The starting design was a 94-residue minibinder that lay with its fourth helix across the strands and loops of its target, an AA1-like domain-containing protein from Chaetomiaceae. All structures and outcomes here came from computer prediction, not from laboratory measurement.

Target sequence: MYLYSIIVSLLGLTHLADAARRPKPWEITRLTTFSPTGRPGDSPWSVINITISDPNDSTVSPTICVGKWTWEELPYGKVNACSEVPGGQWAFSMLESDSENPSPTVNFRLRFELRKTDRRYMGTAKFDWDNLSGLCSASGFCSFGLKEEKTPFPVSWYRVHN

Starting design: SKAEKEAEEIKKKIKKAKTKKEAKKLLRKLIKITDEDKSEPVQIKALGVFALIIKALNGEKPNKDVDFSDLSDKQKIPQYKKAKAKGIMVLHQE

In silico complex, binder last:
Amino acid sequence: MYLYSIIVSLLGLTHLADAARRPKPWEITRLTTFSPTGRPGDSPWSVINITISDPNDSTVSPTICVGKWTWEELPYGKVNACSEVPGGQWAFSMLESDSENPSPTVNFRLRFELRKTDRRYMGTAKFDWDNLSGLCSASGFCSFGLKEEKTPFPVSWYRVHN
Amino acid sequence: SKAEKEAEEIKKKIKKAKTKKEAKKLLRKLIKITDEDKSEPVQIKALGVFALIIKALNGEKPNKDVDFSDLSDKQKIPQYKKAKAKGIMVLHQE
């Protein structure tokens, strides 16, 4: 009885330890896009704002990533450094959606990079009407954001090996 | 073209629409028309119709055309793409 209970407890403990060591996806806790009216004389700037964190590493703080573009120079492939935080350097780029009707504010992909000392990690996620919602003003200014029920949004990542 | 004529008929109907349900029905039809005919004349015509449907869905009266005369035809294409993408998003919202 006692020996059997010890064996069962040790097996259960090793399973918990294995589960605790499994890497977790990165988490996006906020994502917003903004589309200006598009009229001559109004601001031409579109903006994306993302808050992302690595729950596997408490030494790396969440960061804020911001990108800006105009309609004449779409944001695809441009690498943006995110706000400096202790423990790592975040960057992101927007990728064009491969689905019908791509849009840098409502139908796009994001690719994130996290660089720590001598290690580099990458992750990509897709955003569209399944995980975004939003509103437009009468003047044509539009704001979209990650749905509350999809937040935190997981971003699967992998280590880039040199 | 036939797609331009269909878009114009949708425009007439949206100006008389009284419910968001009617506006969404017209939105689905316009998306189908513009998926099937991607020519620039259709896109330019559809921009004005998308704009009216979006106004109706925002609770505004869609009884007057949205003025795009300050834009060249080339400048209207990005506006059309934005309006269509928003329309698709609205249809996926419940």

On that helix, binder K86 rested on target C136, C142 and F144, while binder M89 lay among target V106, W129, L132, S133 and F144. Nearer the start of the helix, binder P78 touched target W71. The preceding binder loop ran past target R39 and P40, with binder D70 forming a salt bridge to R39.

## Trial 1: N58L and H92V

Swapping N58L and H92V together reduced predicted binding. Binder N58 had hydrogen-bonded to the backbone of target C136, and binder H92 to target W129. Neither leucine nor valine has a side chain that can make such bonds, but the variant could not be placed reliably, so the cause remained uncertain.

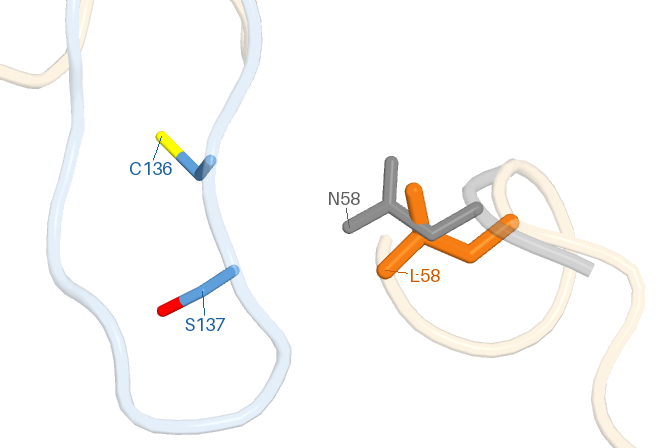
N58L is overlaid on the earlier pose near target C136 and S137, with the old side chain gray, the new one orange and target residues blue. Only one of the repeated predictions is pictured each time, with dashes for its possible hydrogen bonds; a bond that most other predictions lack is treated as absent in the text.

## Trial 2: F68M and K82Y

With F68M and K82Y, predicted binding was again reduced. Binder F68 had leaned on target R39, and binder K82 had donated hydrogen bonds to the backbone of target P36 and G140. A rigid tyrosine may have fitted poorly there, though without a trustworthy pose neither swap could be singled out.

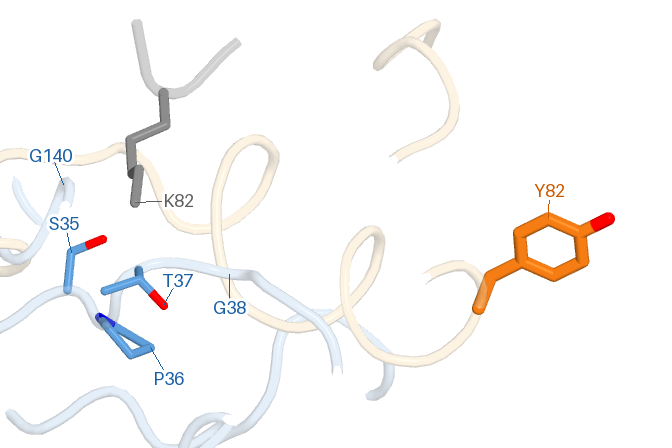
K82Y is overlaid on the earlier pose near target S35, P36, T37, G38 and G140.

## Trial 3: P78Y and K82Q

The swaps P78Y and K82Q greatly improved predicted binding and became the running best. Where proline had touched only target W71, tyrosine also reached target L74. Binder Q82 exchanged the lysine's backbone bonds for a hydrogen bond to target S103. Broader packing, a neutral polar side chain or the removal of a proline from the helix could each have helped.

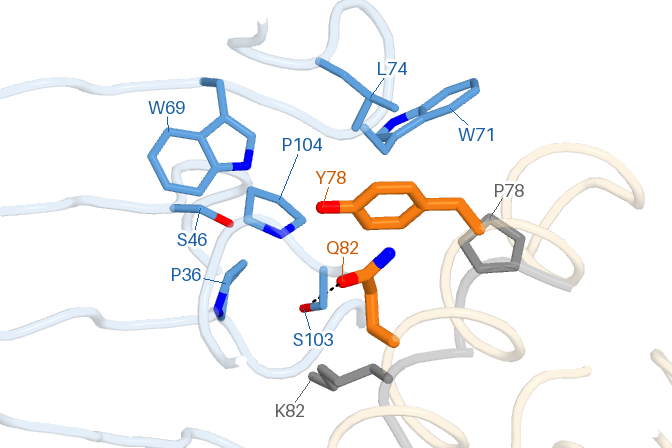
P78Y and K82Q are shown with target P36, S46, W69, W71, L74, S103 and P104.

## Trial 4: K86F

K86F alone improved predicted binding and was carried forward. The lysine had hydrogen-bonded to target S35 while lying on target C142 and F144, whereas phenylalanine settled against target L135, C136 and F144. This nonpolar patch probably suited an aromatic ring better than a charge that is costly to bury. Binder A51 and I54 also came into contact with target A138.

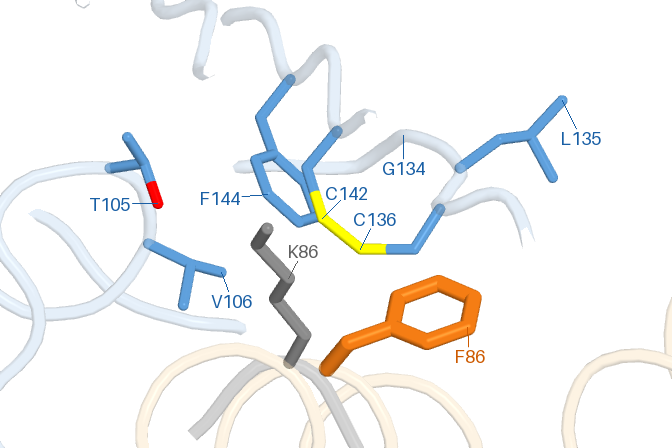
K86F is shown with target V106, L135, C136, C142 and F144.

## Trial 5: F86L

The single swap F86L sharply reduced predicted binding. Leucine still met target C136 and F144 but no longer reached L135, and binder A51 lost touch with target A138. Hydrophobicity alone seemed insufficient, and the patch appeared to need the breadth of a flat ring.

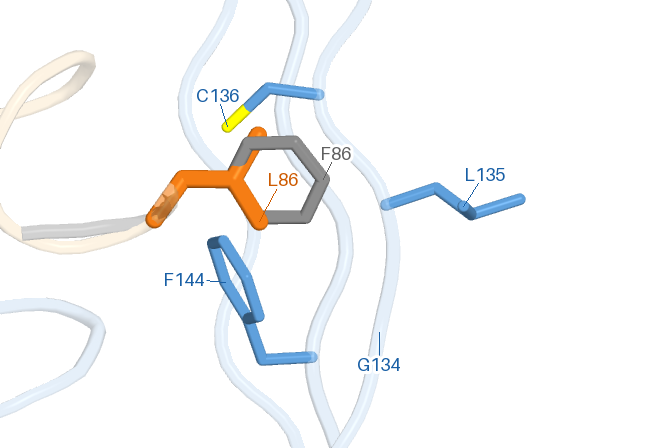
F86L is shown with target G134, L135, C136 and F144.

## Trial 6: Y78S and F86L

When Y78S accompanied F86L, predicted binding was greatly reduced. In the running best, binder Y78 had hydrogen-bonded to target S46 and W69 and covered target W71 and L74, but serine only grazed W71. The binder shifted, leaving its L86 on target C142 and F144. Since F86L had caused a large drop alone, the serine's share was unclear.

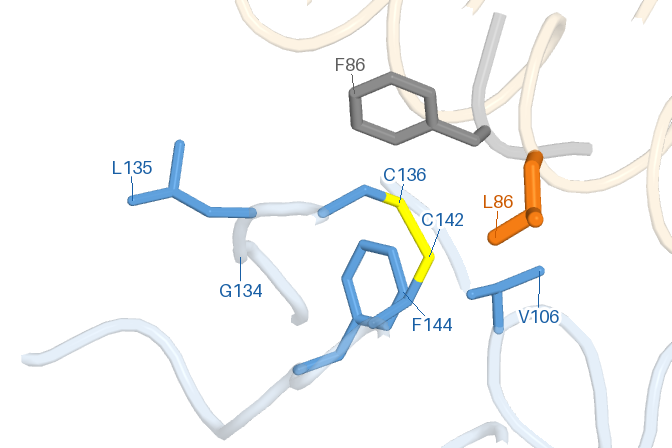
F86L is shown with target V106, L135, C136, C142 and F144.

## Trial 7: D67Y

D67Y left predicted binding essentially unchanged. Both residues hydrogen-bonded to target R39 through the binder's backbone, which probably explains why such different side chains were interchangeable.

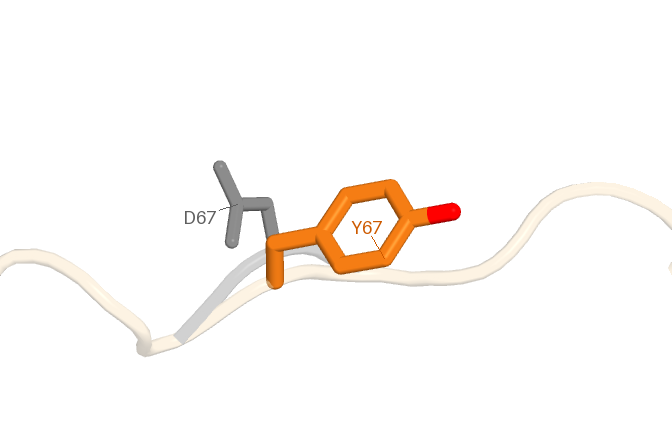
D67Y is shown with no target residue near enough to be drawn.

## Trial 8: A85L and F86G

Combining A85L with F86G reduced predicted binding by a large margin. Binder A85 had only brushed target N101, S103 and V106, whereas leucine pressed against them and target W129. Glycine gave up the ring's packing on target L135 and F144 and scarcely touched C136. The added contact next door did not make up for this, and the flexible glycine may also have loosened the helix.

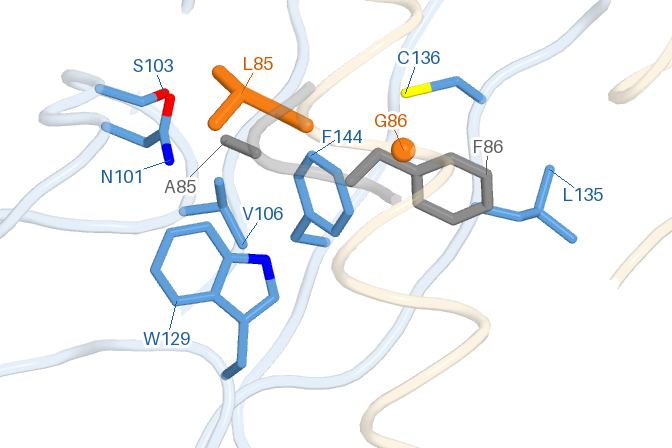
A85L and F86G are shown with target N101, S103, V106, W129, L135, C136 and F144.

## Trial 9: S72R and F86H

Predicted binding for the pair S72R and F86H was reduced. Binder R72 lay against target W71, which serine had hardly reached. Histidine preserved the contacts with target L135, C136 and F144 and added a hydrogen bond to the C136 backbone. Its smaller, more polar ring may have suited the patch less well than phenylalanine, although the arginine could also have contributed.

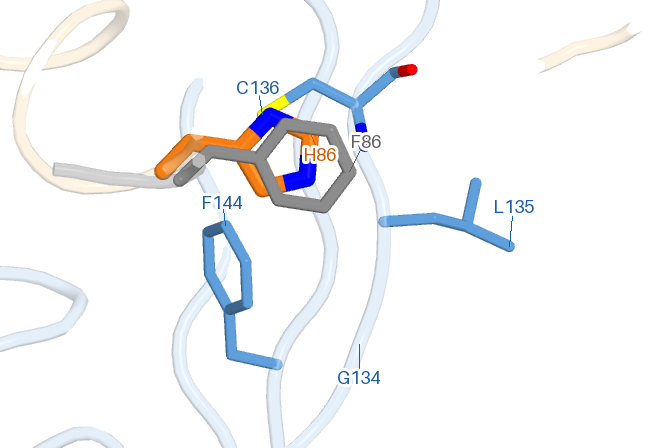
F86H is shown with target G134, L135, C136 and F144.

## Trial 10: A51E and Q82T

A51E and Q82T together left predicted binding about the same. Glutamate made only marginal contact with target A138, on which alanine had rested. Threonine stayed against target C142 but lacked the hydrogen bond that binder Q82 had made to target T105 in the running best, suggesting that this bond was dispensable.

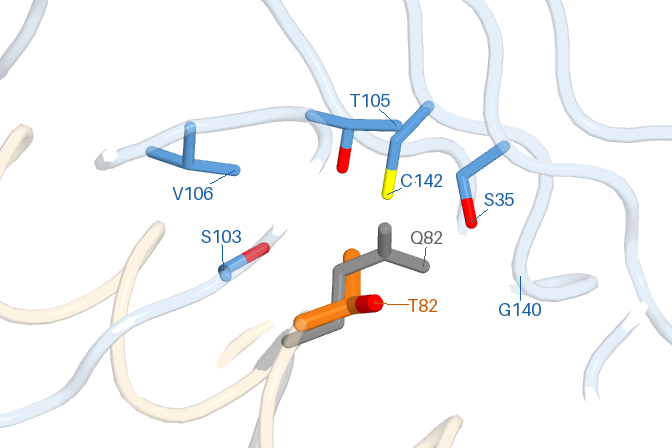
Q82T is shown with target S35, S103, T105, V106, G140 and C142.

## Trial 11: A51S

After A51S, predicted binding was effectively unchanged. Serine, like glutamate before it, only skimmed target A138, so the alanine's contact there probably contributed little.

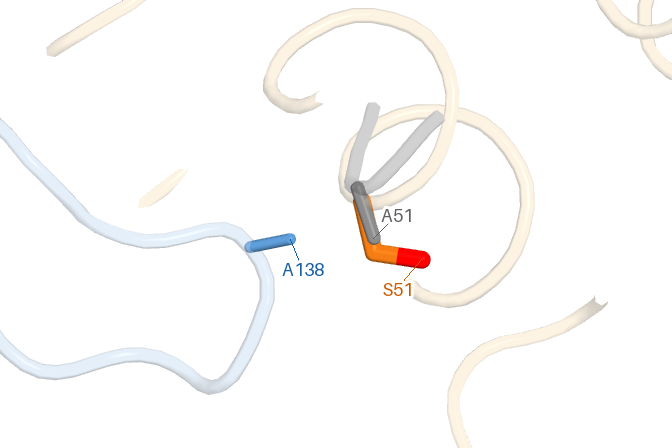
A51S is shown with target A138.

## Trial 12: L71A

The swap L71A made no appreciable difference to predicted binding. Binder L71 had lain against target R39, and alanine made no lasting contact. Either that packing was worth little, or new hydrogen bonds from binder Q75 and Q82 to the backbone of target T37 and G140 offset its loss.

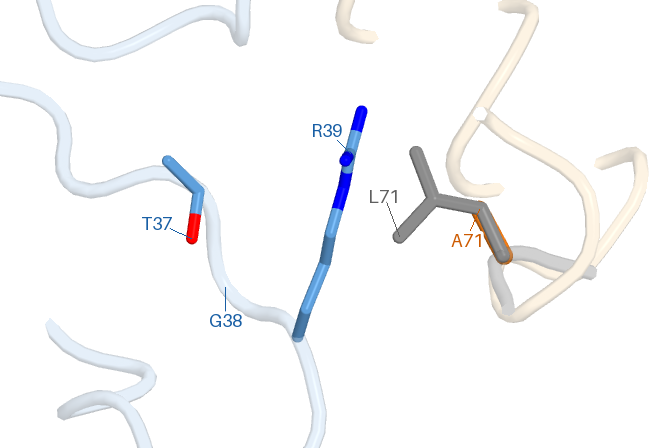
L71A is shown with target T37, G38 and R39.

## Trial 13: Q75L and Q82E

With Q75L and Q82E, predicted binding held steady. Leucine replaced a hydrogen bond to the backbone of target G38 with simple packing and stayed on target W71. Glutamate kept the bond to target T105 and added one to target S103, both hydroxyl partners that suit a carboxylate. The exchanges brought no net gain.

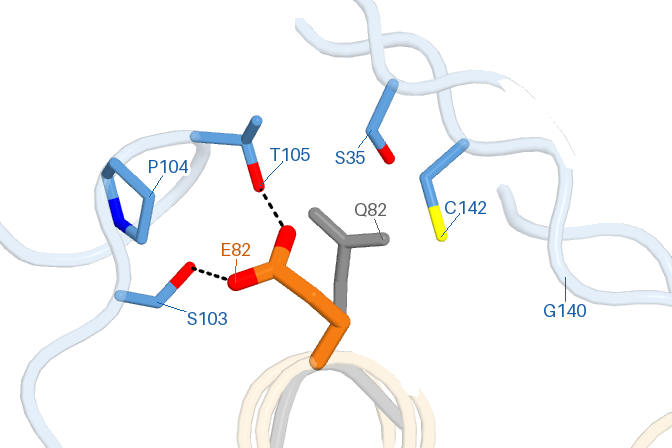
Q82E is shown with target S35, S103, P104, T105, G140 and C142.

## Trial 14: V66I and K84R

The conservative swaps V66I and K84R left predicted binding largely unchanged. Isoleucine sat on target A138 as valine had, and arginine hydrogen-bonded to target N101, which lysine had simply touched. A bond to an exposed loop competes with water, which may explain the lack of benefit.

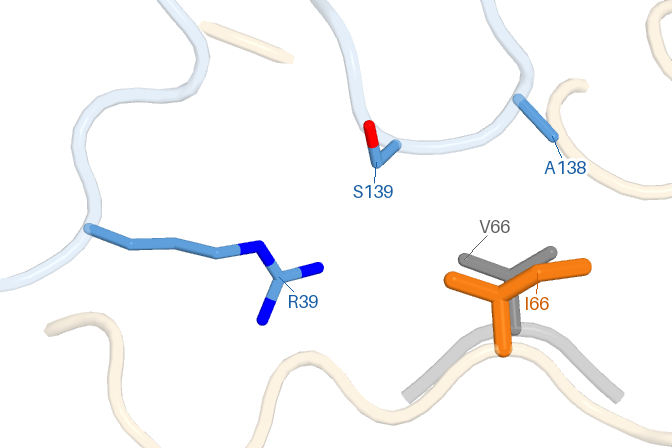
V66I is shown with target R39, A138 and S139.

## Trial 15: H92Q

Under H92Q, predicted binding stayed about level. Glutamine lost the histidine's hydrogen bond to target W129 but still lay against it, so that bond appeared unnecessary.

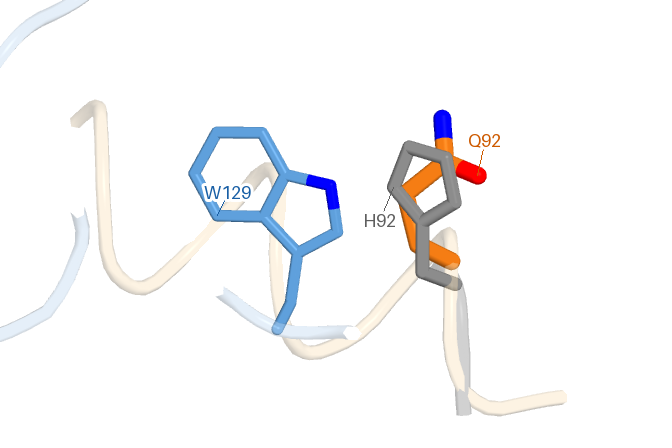
H92Q is shown with target W129.

## Trial 16: Y78N and H92K

Y78N and H92K together left predicted binding roughly unchanged. Lysine, too, rested on target W129 without bonding to it. Asparagine retained contact with target W71 but lost the tyrosine's links to target S46, W69 and L74. Unless the swaps offset each other, the aromatic ring at binder position 78 was less essential than its contacts implied.

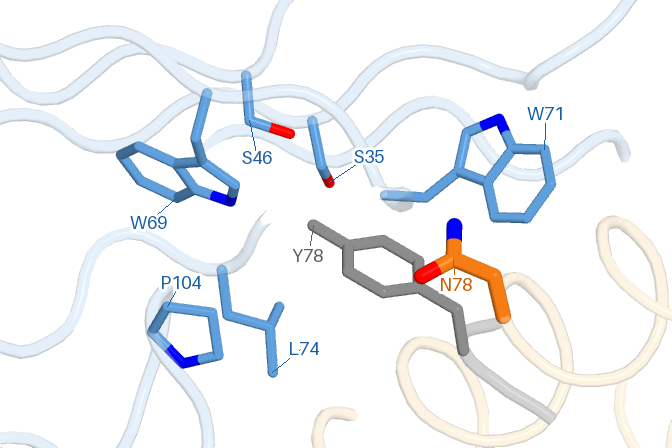
Y78N is shown with target S46, W69, W71, L74 and P104.

## Trial 17: L71Y and Q93N

The swaps L71Y and Q93N improved predicted binding, and both entered the running best. Leucine had touched only target R39, while tyrosine spread over R39 and P40 and hydrogen-bonded to the backbone of target T37. A ring tipped with a hydroxyl plausibly suited this loop's mix of nonpolar surface and exposed backbone. Binder N93 bonded to target K147, replacing glutamine's bonds to the backbone of target W129 and L132. Either swap could have supplied the gain.

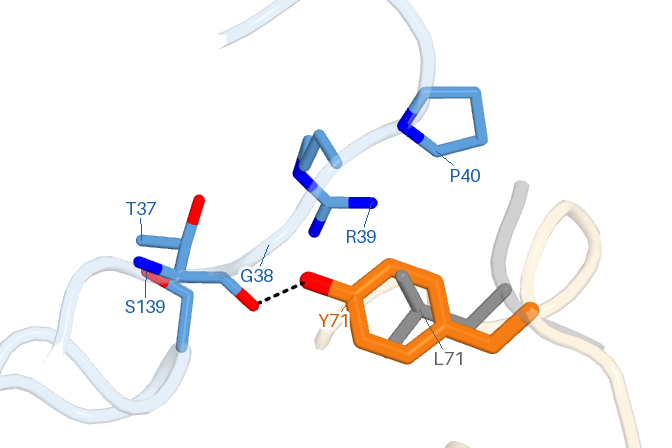
L71Y is shown with target T37, G38, R39, P40 and S139.

## Trial 18: K74R and A85L

On adding K74R and A85L, predicted binding was strongly reduced. Arginine stayed on target W71 but lost the lysine's packing and backbone hydrogen bond with target E72. Binder L85 pressed on target N101, V106 and W129, which alanine had barely reached, while binder Y71 lost contact with target P40. Leucine may have wedged the helix out of position, consistent with trial 8, but it was never tested alone.

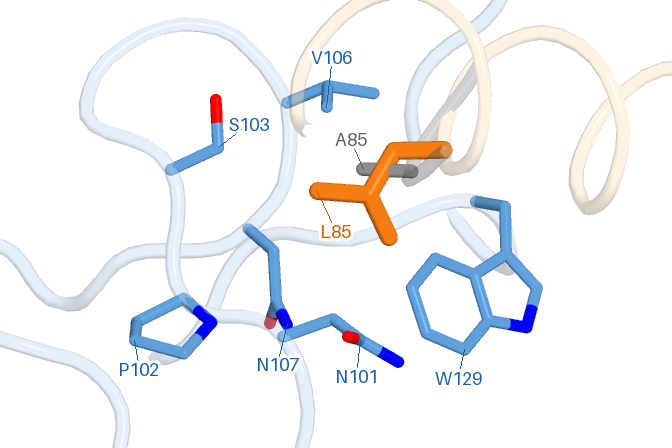
A85L is shown with target N101, P102, S103, V106, N107 and W129.

## What the predictions favored

The best design overall came from trial 17 and carried L71Y, P78Y, K82Q, K86F and Q93N. Its interface was modelled with confidence, and its predicted binding was greatly improved over the start.

Final design: SKAEKEAEEIKKKIKKAKTKKEAKKLLRKLIKITDEDKSEPVQIKALGVFALIIKALNGEKPNKDVDFSDYSDKQKIYQYKQAKAFGIMVLHNE

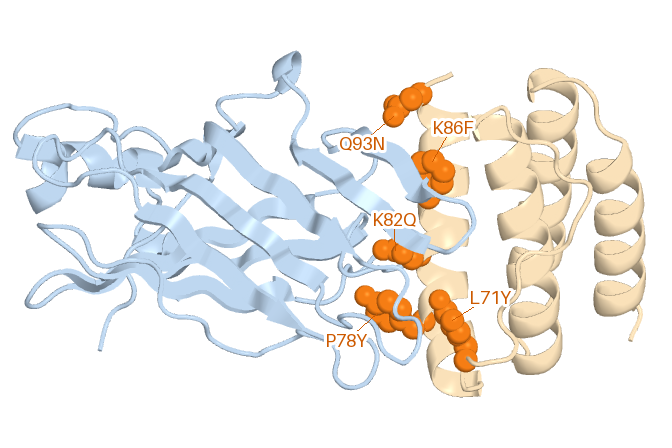
The final complex is shown with the target pale blue, the binder pale orange and the side chains that differ from the start as orange spheres.

Most clearly, the predictions favored phenylalanine at binder position 86, covering target L135, C136 and F144. Lysine and leucine fared worse there, as did designs with glycine or histidine. Nearby, binder I88 and M89 supplied nonpolar contact around target W129, though neither was varied.

The other gains came in pairs. Tyrosine at binder position 78, against target W71, arrived with glutamine at 82, near target S103 and T105. Asparagine was tolerated at 78, and threonine or glutamate at 82. Tyrosine at binder position 71, over target R39 and P40, arrived with asparagine at 93, beside target K147. Binder positions 51 and 67 were permissive, and 92 accepted long polar side chains against target W129.

Above all, the predictions argued against shrinking or charging binder position 86. More tentatively, they favored keeping position 85 small, retaining the backbone-bonding N58 and avoiding a bulky ring at 82.